A binder for HigA, an antitoxin of the addiction module antidote family, here from Hyphomicrobiales, has to satisfy different kinds of chemistry at once. The site places acidic side chains beside a patch of aromatic and aliphatic ones, with arginines at its margins and an extended segment near the N-terminus that exposes backbone groups. A partner must cover the nonpolar surface without leaving the neighboring charges and hydrogen-bonding groups stranded.

The target sequence is: MRHKIPPTHPGEVLKEDFLGPMDMSANKLASHIGVPTNRITAIIRGERGVTAETALLFARAFGMSSDFWMGLQNSYDIETARDESEARISAVRKLPALNKKKAA

The starting design, an 88-residue helical minibinder, is: SMSALEQLDALMEEVAALRREASEAEDGPEERLEEIEEKEDEVARRVIALAKSAGVEVNERKIERRMRSIPPGMRGLYALEIVRRLLQ

Computed backbone of the complex, before any changes:
């Protein structure tokens, strides 16, 4: 297994690298971007993921690319699924190649 | 001479390439992922050095610690974006 350390949830990054240093509450961020406060608190607790809409809202609020938030979420989901389903995933055989050489 | 933000933009292309390489290496040999991680560590050192040269205080141990809990492919982007915040 490549990674033994639990993957970082995007909510941990939001809390520790953004809101904490800004001295900003979840309620204030939620009000600023127009979402219910419980969406932000659930993300911070790792109970809810960052959806594409939320990633776009965070990107606008923080002046950055939504790719940052979607990348963190994607990495968390893949590693979580790998950890939870390793045996089932490893049992899947590669399908035969279907490629044909393109004629010149 | 390039501004700090211009130098970050140049590193963004390298970060994007490393992300693609990590995605392609997802189920590949661990050696490939280790090489990608080493390149991401170098990116992190370069962006941290850039922030320091701009007079910005950087908690580099915190950045490096977080990177260890982020899968290969996202580590460089994490470091770059945290530093970008410090430069803005």
């Amino acid at each position: 297994m490549r990674h033994k350390i639990p993957p970082t949830h995007p909510g941990e990054v939001l809390k520790e690298d953004f809101l904490g240093p800004m001295d900003m509450s979840a309620n204030k961020l939620a009000s600023h971007i127009g979402v219910p406060t419980n969406r932000i608190t659930a993300i911070i607790r790792g109970e809810r993921g960052v959806t594409a809409e939320t990633a776009l809202l965070f990107a606008r609020a923080f002046g950055m690319s939504s790719d940052f938030w979607m990348g963190l979420q994607n990495s968390y989901d893949i590693e979580t699924a790998r950890d939870e389903s390793e045996a089932r995933i490893s049992a899947v055989r590669k399908l035969p190649a279907l490629n044909k050489k393109k004629a010149a | 001479s390039m501004s700090a933000l211009e130098q970050l933009d140049a590193l963004m292309e390298e970060v994007a390439a490393l992300r693609r390489e990590a995605s392609e290496a997802e189920d590949g040999p661990e050696e490939r992922l280790e090489e990608i991680e080493e390149k991401e560590d170098e990116v992190a050192r370069r962006v941290i050095a850039l922030a320091k040269s701009a007079g910005v205080e950087v908690n580099e141990r915190k950045i490096e610690r977080r990177m260890r809990s982020i899968p290969p492919g996202m580590r460089g982007l994490y470091a770059l974006e945290i530093v970008r915040r410090l430069l803005q």

All structures and outcomes here are computed rather than measured, with changes in binding inferred from how a model rates each variant's predicted interface.

At the outset, binder helix 4 lays M74, L77, Y78, E81, I82 and R85 across the target's nonpolar patch, which includes V13, F18, M64, F68 and L72. From helix 3, K62 and R66 face the target's acidic cluster of E12, E16 and D17, while S69 hydrogen-bonds to target T8. Binder helices 1 and 2 supply outlying salt bridges. Every mutation is in the binder, and each trial is compared with the parent, the best design up to that point.

Trial 1, R66F/E81G/R85Q, is predicted to be severely damaging. Phenylalanine still lies against the acidic cluster but cannot form the arginine's salt bridges, and binder K62 also loses its pairing with target D17. Glycine all but gives up the contact with target M64 and F68, while glutamine stays on target F18. Lost charge pairing and lost packing may both contribute.

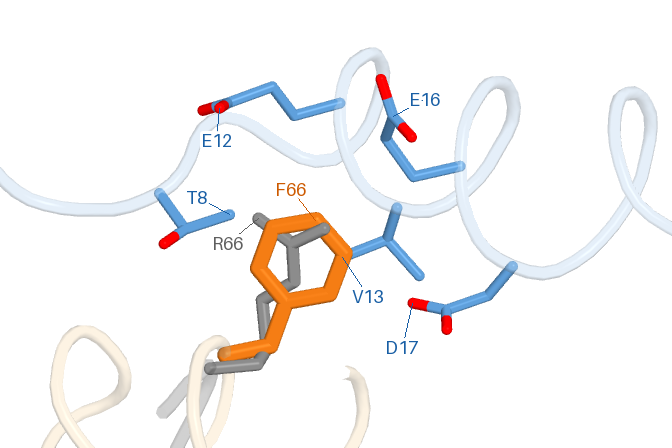
R66F beside target T8, E12, V13, E16 and D17, with the old side chain in gray, the new one in orange and target residues in blue. In every panel, a dashed line is a polar contact in that particular model; the text goes by what most predictions agree on, which may be fewer bonds.

In trial 2, E37D/R85Y is predicted to be highly damaging. In the parent, E37 of helix 2 pairs with target R2 and R85 rests on target F18. The variant cannot be placed reliably, so whether the shorter acid or the bulky ring is responsible remains open.

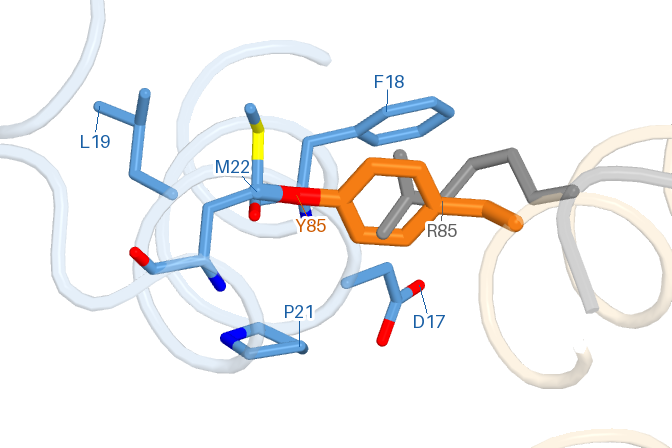
R85Y with target D17, F18, P21 and M22.

Trial 3 makes E37F/R85T, again predicted to be severely damaging and again without a dependable binding mode. Phenylalanine removes the charge facing target R2, and threonine probably lacks the reach that lets arginine lay its methylene groups on target F18.

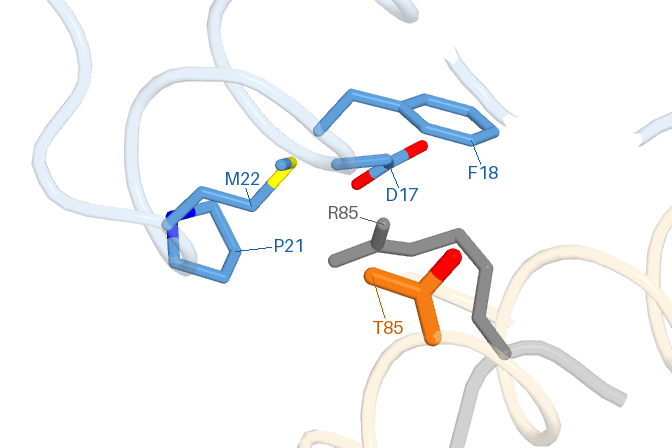
R85T near target F18 and M22.

E37D/E81V, in trial 4, is predicted to be very damaging. Valine keeps the contact with target M64 and F68, but aspartate no longer holds target R2. The salt bridges from binder R19 to target D67 and from binder E26 to target R82 also disappear, suggesting that this whole flank loosens.

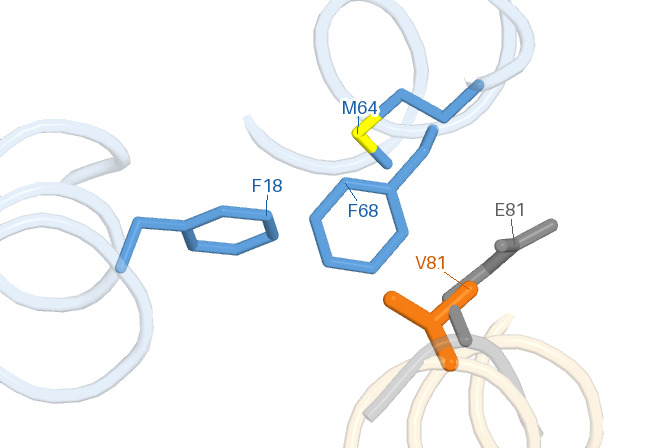
E81V among target F18, M64 and F68.

The prediction for trial 5, R66K/R68E/R75M, is severely damaging, and the arrangement of the complex is uncertain. Binder R68 only grazes target I5 in the parent, and R75 has no consistent partner. Lysine retains the charge at 66 but lacks the broad guanidinium group that can span neighboring carboxylates. Together the mutations also make the binder more negative, which may suit the acidic cluster poorly.

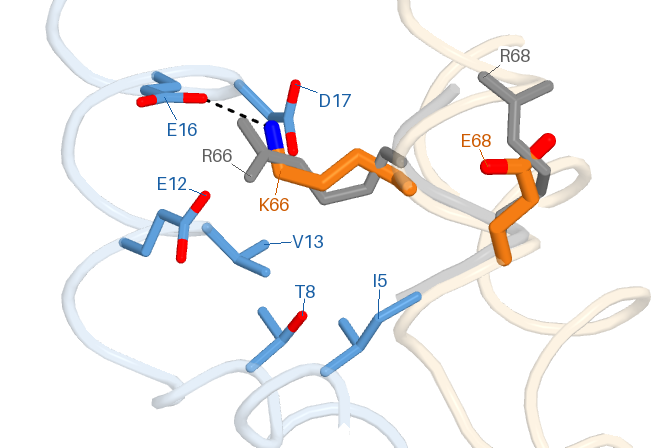
R66K and R68E with target I5, T8, E12, E16 and D17.

Trial 6, K62R/R66N, is predicted to be damaging, though more moderately. Arginine at 62 keeps the hydrogen bond to the backbone of target E16 but loses the salt bridge to D17. Asparagine at 66 offers only a hydrogen bond to D17. A cation at the nearby position evidently does not restore the original charge network.

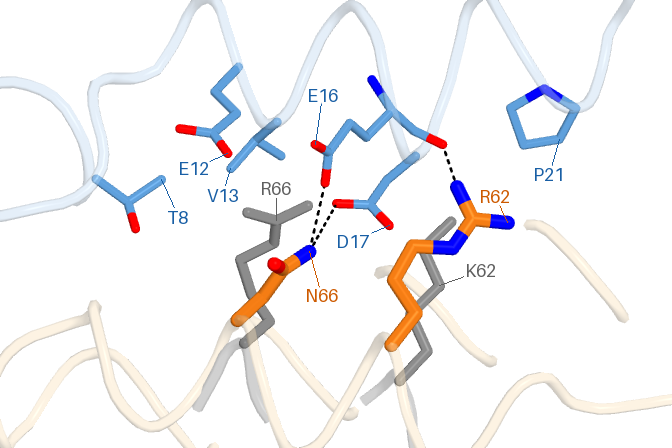
K62R and R66N facing target E12, E16 and D17.

In trial 7, E37F/K62L/R66E is predicted to be severely damaging, with no trustworthy geometry for the complex. The mutations remove charged partners of target R2 and the acidic cluster, and a glutamate at 66 would be expected to repel that cluster.

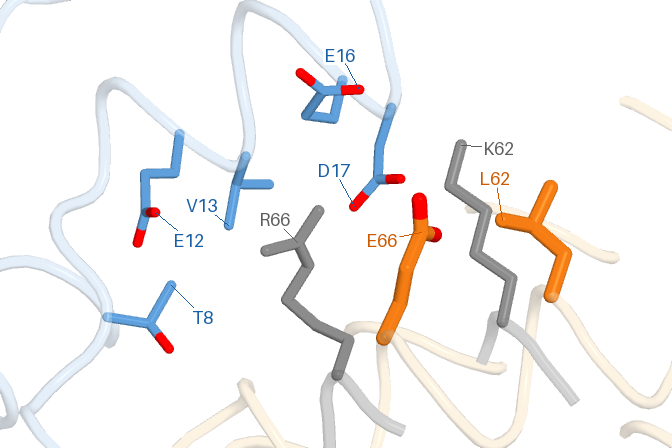
K62L and R66E near target E12, E16 and D17.

Trial 8 combines K62E/R66L/S69D and is likewise predicted to be highly damaging. No reliable placement emerges. Helix 3 trades its cations at 62 and 66 for an acid and a leucine and gains another acid where serine bonded to target T8, so electrostatic repulsion is a reasonable inference.

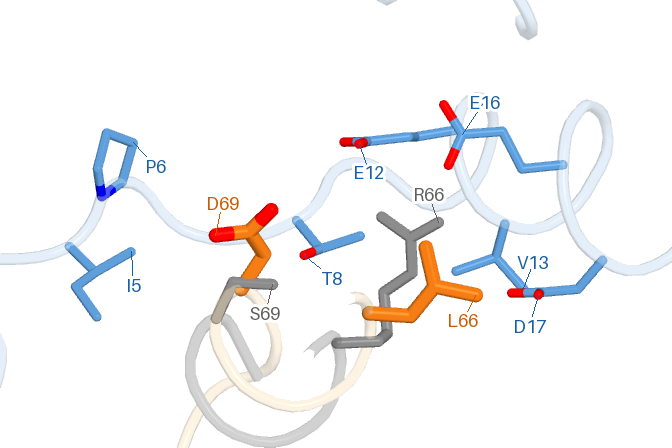
R66L and S69D, overlaid on the earlier design's pose, with target T8, E12, E16 and D17.

For trial 9, I70N/P72R/Y78H, the predicted effect is severely damaging, and the binding mode is unresolved. The parent's loop residues 70 and 72 contribute little direct contact. Its Y78, however, lies against target V13 and F68 while hydrogen-bonding to D17, a double role that the shorter histidine may be unable to fill.

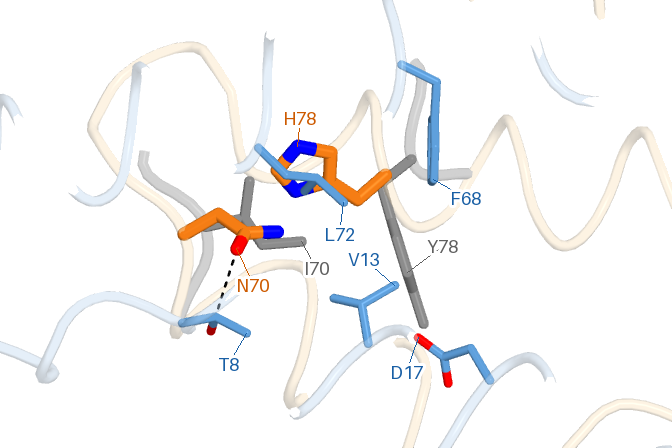
I70N and Y78H with target T8, V13, D17, F68 and L72.

L33I/S69E/L77E, in trial 10, is predicted to be very damaging. Glutamate at 69 keeps a hydrogen bond to target T8, but the serine's backbone bonds are lost and the new charge sits close to target E12. Glutamate at 77 puts a carboxylate where leucine met target F68, probably at a cost in desolvation. Isoleucine at 33 falls away from target R2.

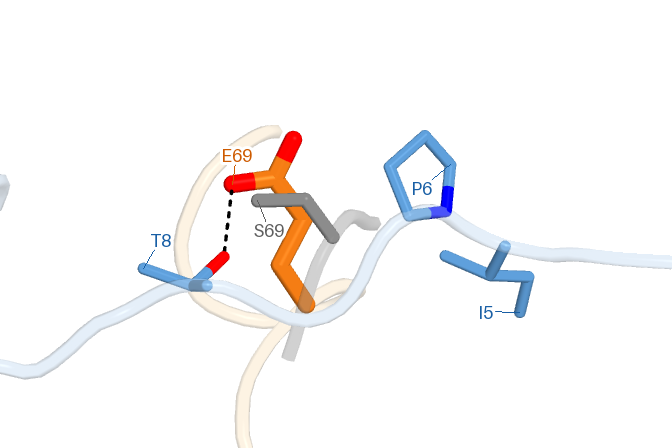
S69E beside target I5, P6 and T8.

Trial 11, S69N/Y78H/R85I, is predicted to be severely damaging. It alters the residue bonded to target T8, the tyrosine bridging D17 and F68, and the arginine covering F18. With no credible model of the complex, their shares cannot be separated.

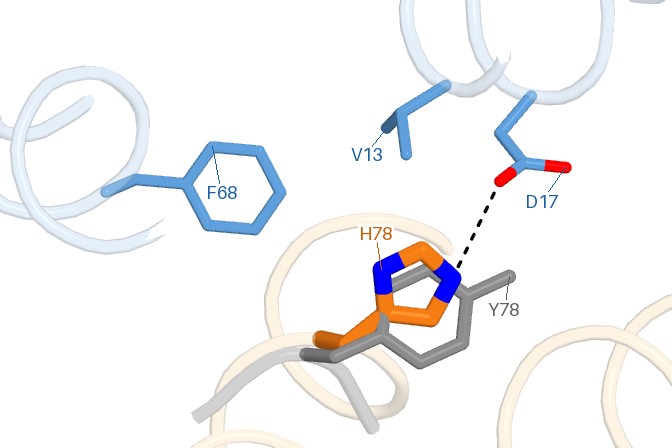
Y78H with target V13, D17 and F68.

In trial 12, E34Q/E37M/R75I is predicted to be plainly damaging. Methionine abandons the salt bridge to target R2, glutamine merely brushes target M1, and position 75 still has no partner. Farther away, binder S69 loses its backbone-to-backbone bond with target T8, and Y78 slips off target V13. Neutralizing helix 2 may weaken its hold on the target's N-terminus.

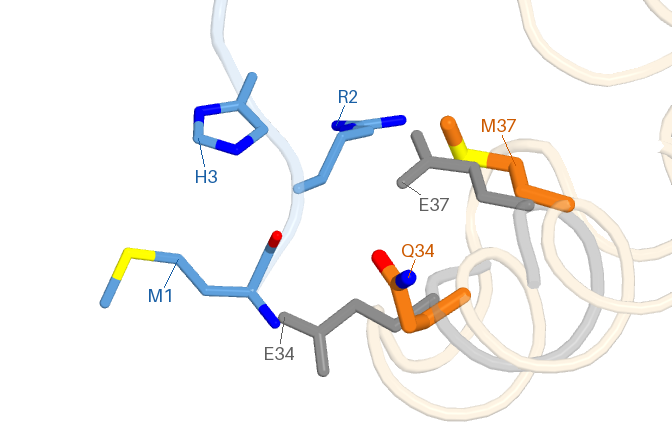
E34Q and E37M near target M1, R2 and H3.

Trial 13 makes L33I/P72F, which is predicted to be damaging. Both new side chains lie against target R2, while binder E30 loses its contact there. This exchange does not clearly explain the decline.

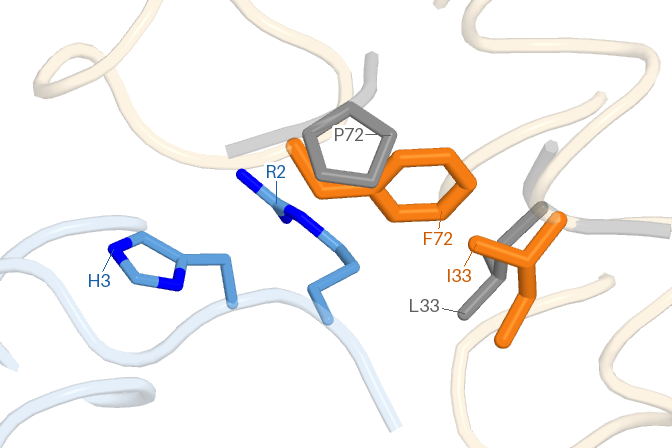
L33I and P72F with target R2 and H3.

S69T/P71K, in trial 14, is predicted to be advantageous. Threonine keeps hydrogen bonding to target T8, including the backbone-to-backbone bond, and adds contact with I5 and P7, plausibly through its extra methyl group. Lysine preserves the proline's contacts with target S75 and E79, reaches I78, and bonds to S75 through its own backbone, which, unlike proline's, has an amide hydrogen to donate. Binder M74 also gains contact with target F68, although E30 and L33 ease away from target R2. Either mutation could account for the gain, and both are carried into the new parent.

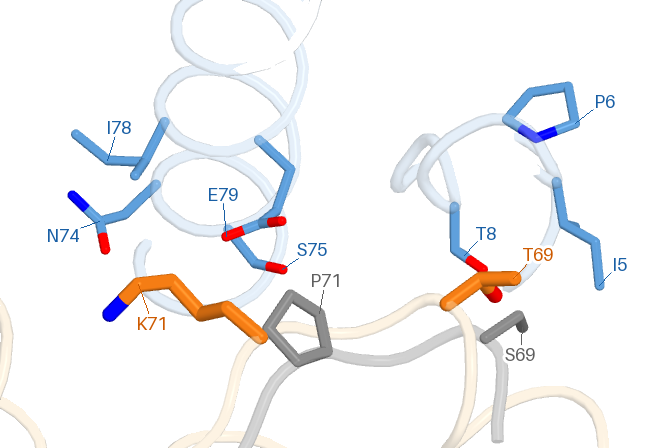
S69T and P71K with target I5, T8, N74, S75, I78 and E79.

Trial 15, K62Y/R66K/L77Y, is predicted to be severely damaging to this new parent, leaving no dependable placement. Tyrosine at 62 cannot form the salt bridge to target D17, lysine again stands in for R66, and a larger ring at 77 may crowd target F68.

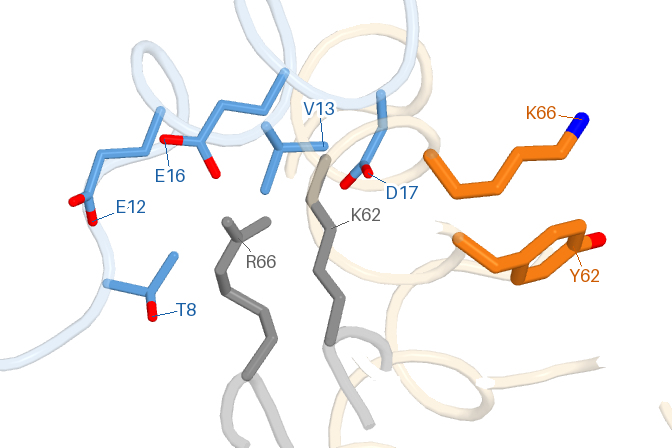
K62Y and R66K, superposed on the earlier design's pose, with target E12, E16 and D17.

In trial 16, K62Y/R66M/I70N is predicted to be highly damaging, and the binder's position is again uncertain. Neither 62 nor 66 can now pair its charge with target E16 or D17, and asparagine brings a polar group near target L72.

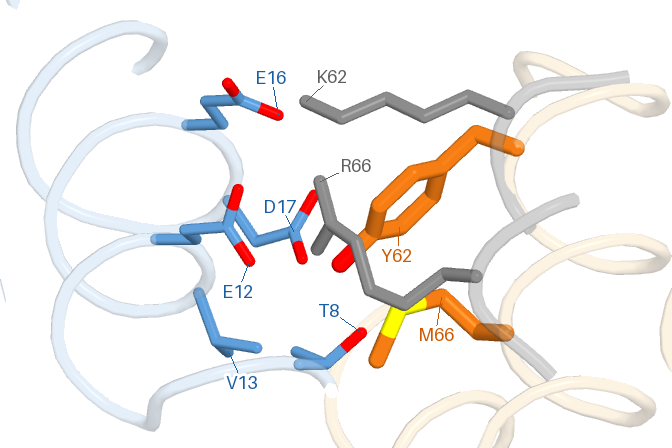
K62Y and R66M, laid onto the earlier design's pose, near target E12, E16 and D17.

Trial 17 introduces A10E/I70F/P72A, predicted to be advantageous. Where isoleucine only skimmed the surface, phenylalanine settles against target T8 and L72, and binder M74 extends its contacts to target S75. Binder K62 and T69 give up hydrogen bonds to the backbone of target E16 and T8, respectively. Positions 10 and 72 make no lasting contact before or after, so better filling by the ring is the likeliest explanation, although indirect effects are possible. All three mutations pass into the parent.

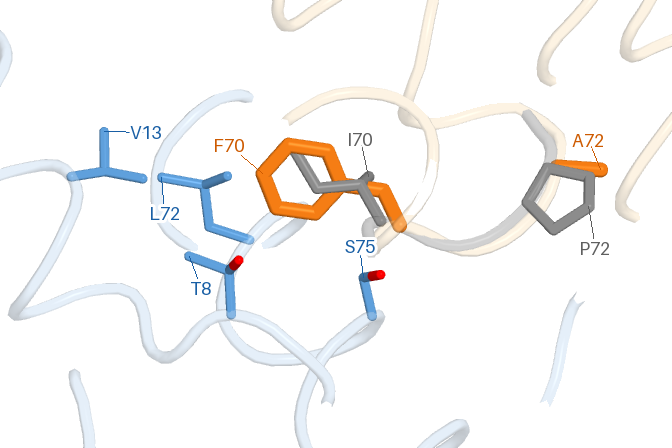
I70F and P72A with target T8, V13, L72 and S75.

For trial 18, L33Q/F70I/Y78R is predicted to be severely damaging, with no reliable binding mode. The parent's L33 has only glancing contact with target R2, but the other mutations remove the rings that meet target L72 and F68. Arginine could in principle pair with target D17, yet it would bring charge against V13 and F68.

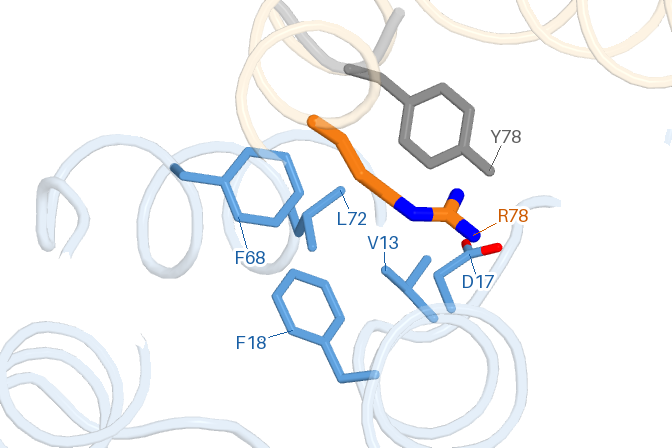
Y78R, overlaid on the earlier design's pose, among target V13, D17, F18, F68 and L72.

R19L/E34D, in trial 19, is predicted to be damaging. Aspartate preserves the salt bridge that E34 makes with target R2 in this parent. Leucine in helix 1 loses the bridge to target D67, binder L77 leaves target F68, and binder R75 comes close to the like charge of target R2. The lost bridge is a plausible cause, though it is not tested alone.

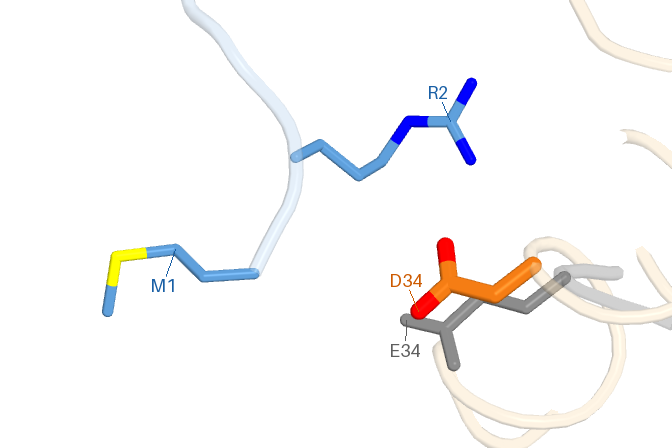
E34D beside target M1 and R2.

The best design overall is that of trial 17, which carries A10E/S69T/I70F/P71K/P72A. Its interface is modelled with confidence, and its predicted binding is much better than that of the starting design.

Its sequence is: SMSALEQLDELMEEVAALRREASEAEDGPEERLEEIEEKEDEVARRVIALAKSAGVEVNERKIERRMRTFKAGMRGLYALEIVRRLLQ

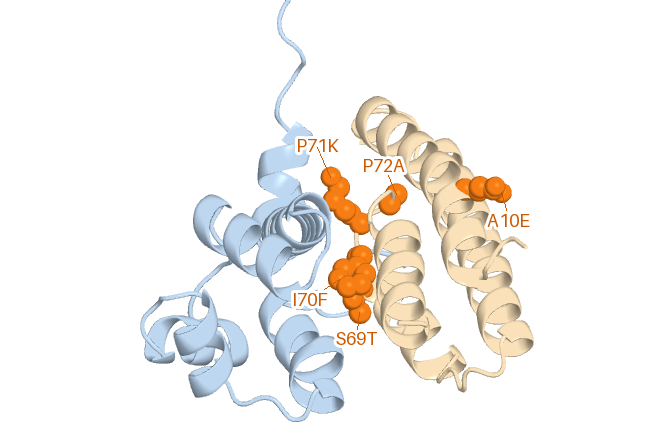
The final complex, with the target in pale blue, the binder in pale orange and side chains that differ from the start as orange spheres.

Because the mutations come in groups, the preferences at individual positions are inferences. The predictions favor cations opposite target E12, E16 and D17, specifically binder K62 and R66. On the nonpolar patch they favor Y78, with its ring against target V13 and F68 and its hydroxyl toward D17, flanked by M74, L77 and I82 and by the long side chains of E81 and R85. At the margins they favor binder glutamates 30, 34 and 37 around target R2, binder R19 opposite target D67, and binder E26 opposite target R82.

The predicted gains center on the end of helix 3 and the following loop: a small hydroxyl-bearing threonine at 69 for target I5, P7 and T8, an aromatic ring at 70 for T8 and L72, and a lysine at 71 lying along S75, I78 and E79. The predictions argue against acids at 62, 66, 69 or 77, against replacing R66 or Y78 even with related residues, and against shortening or neutralizing E37.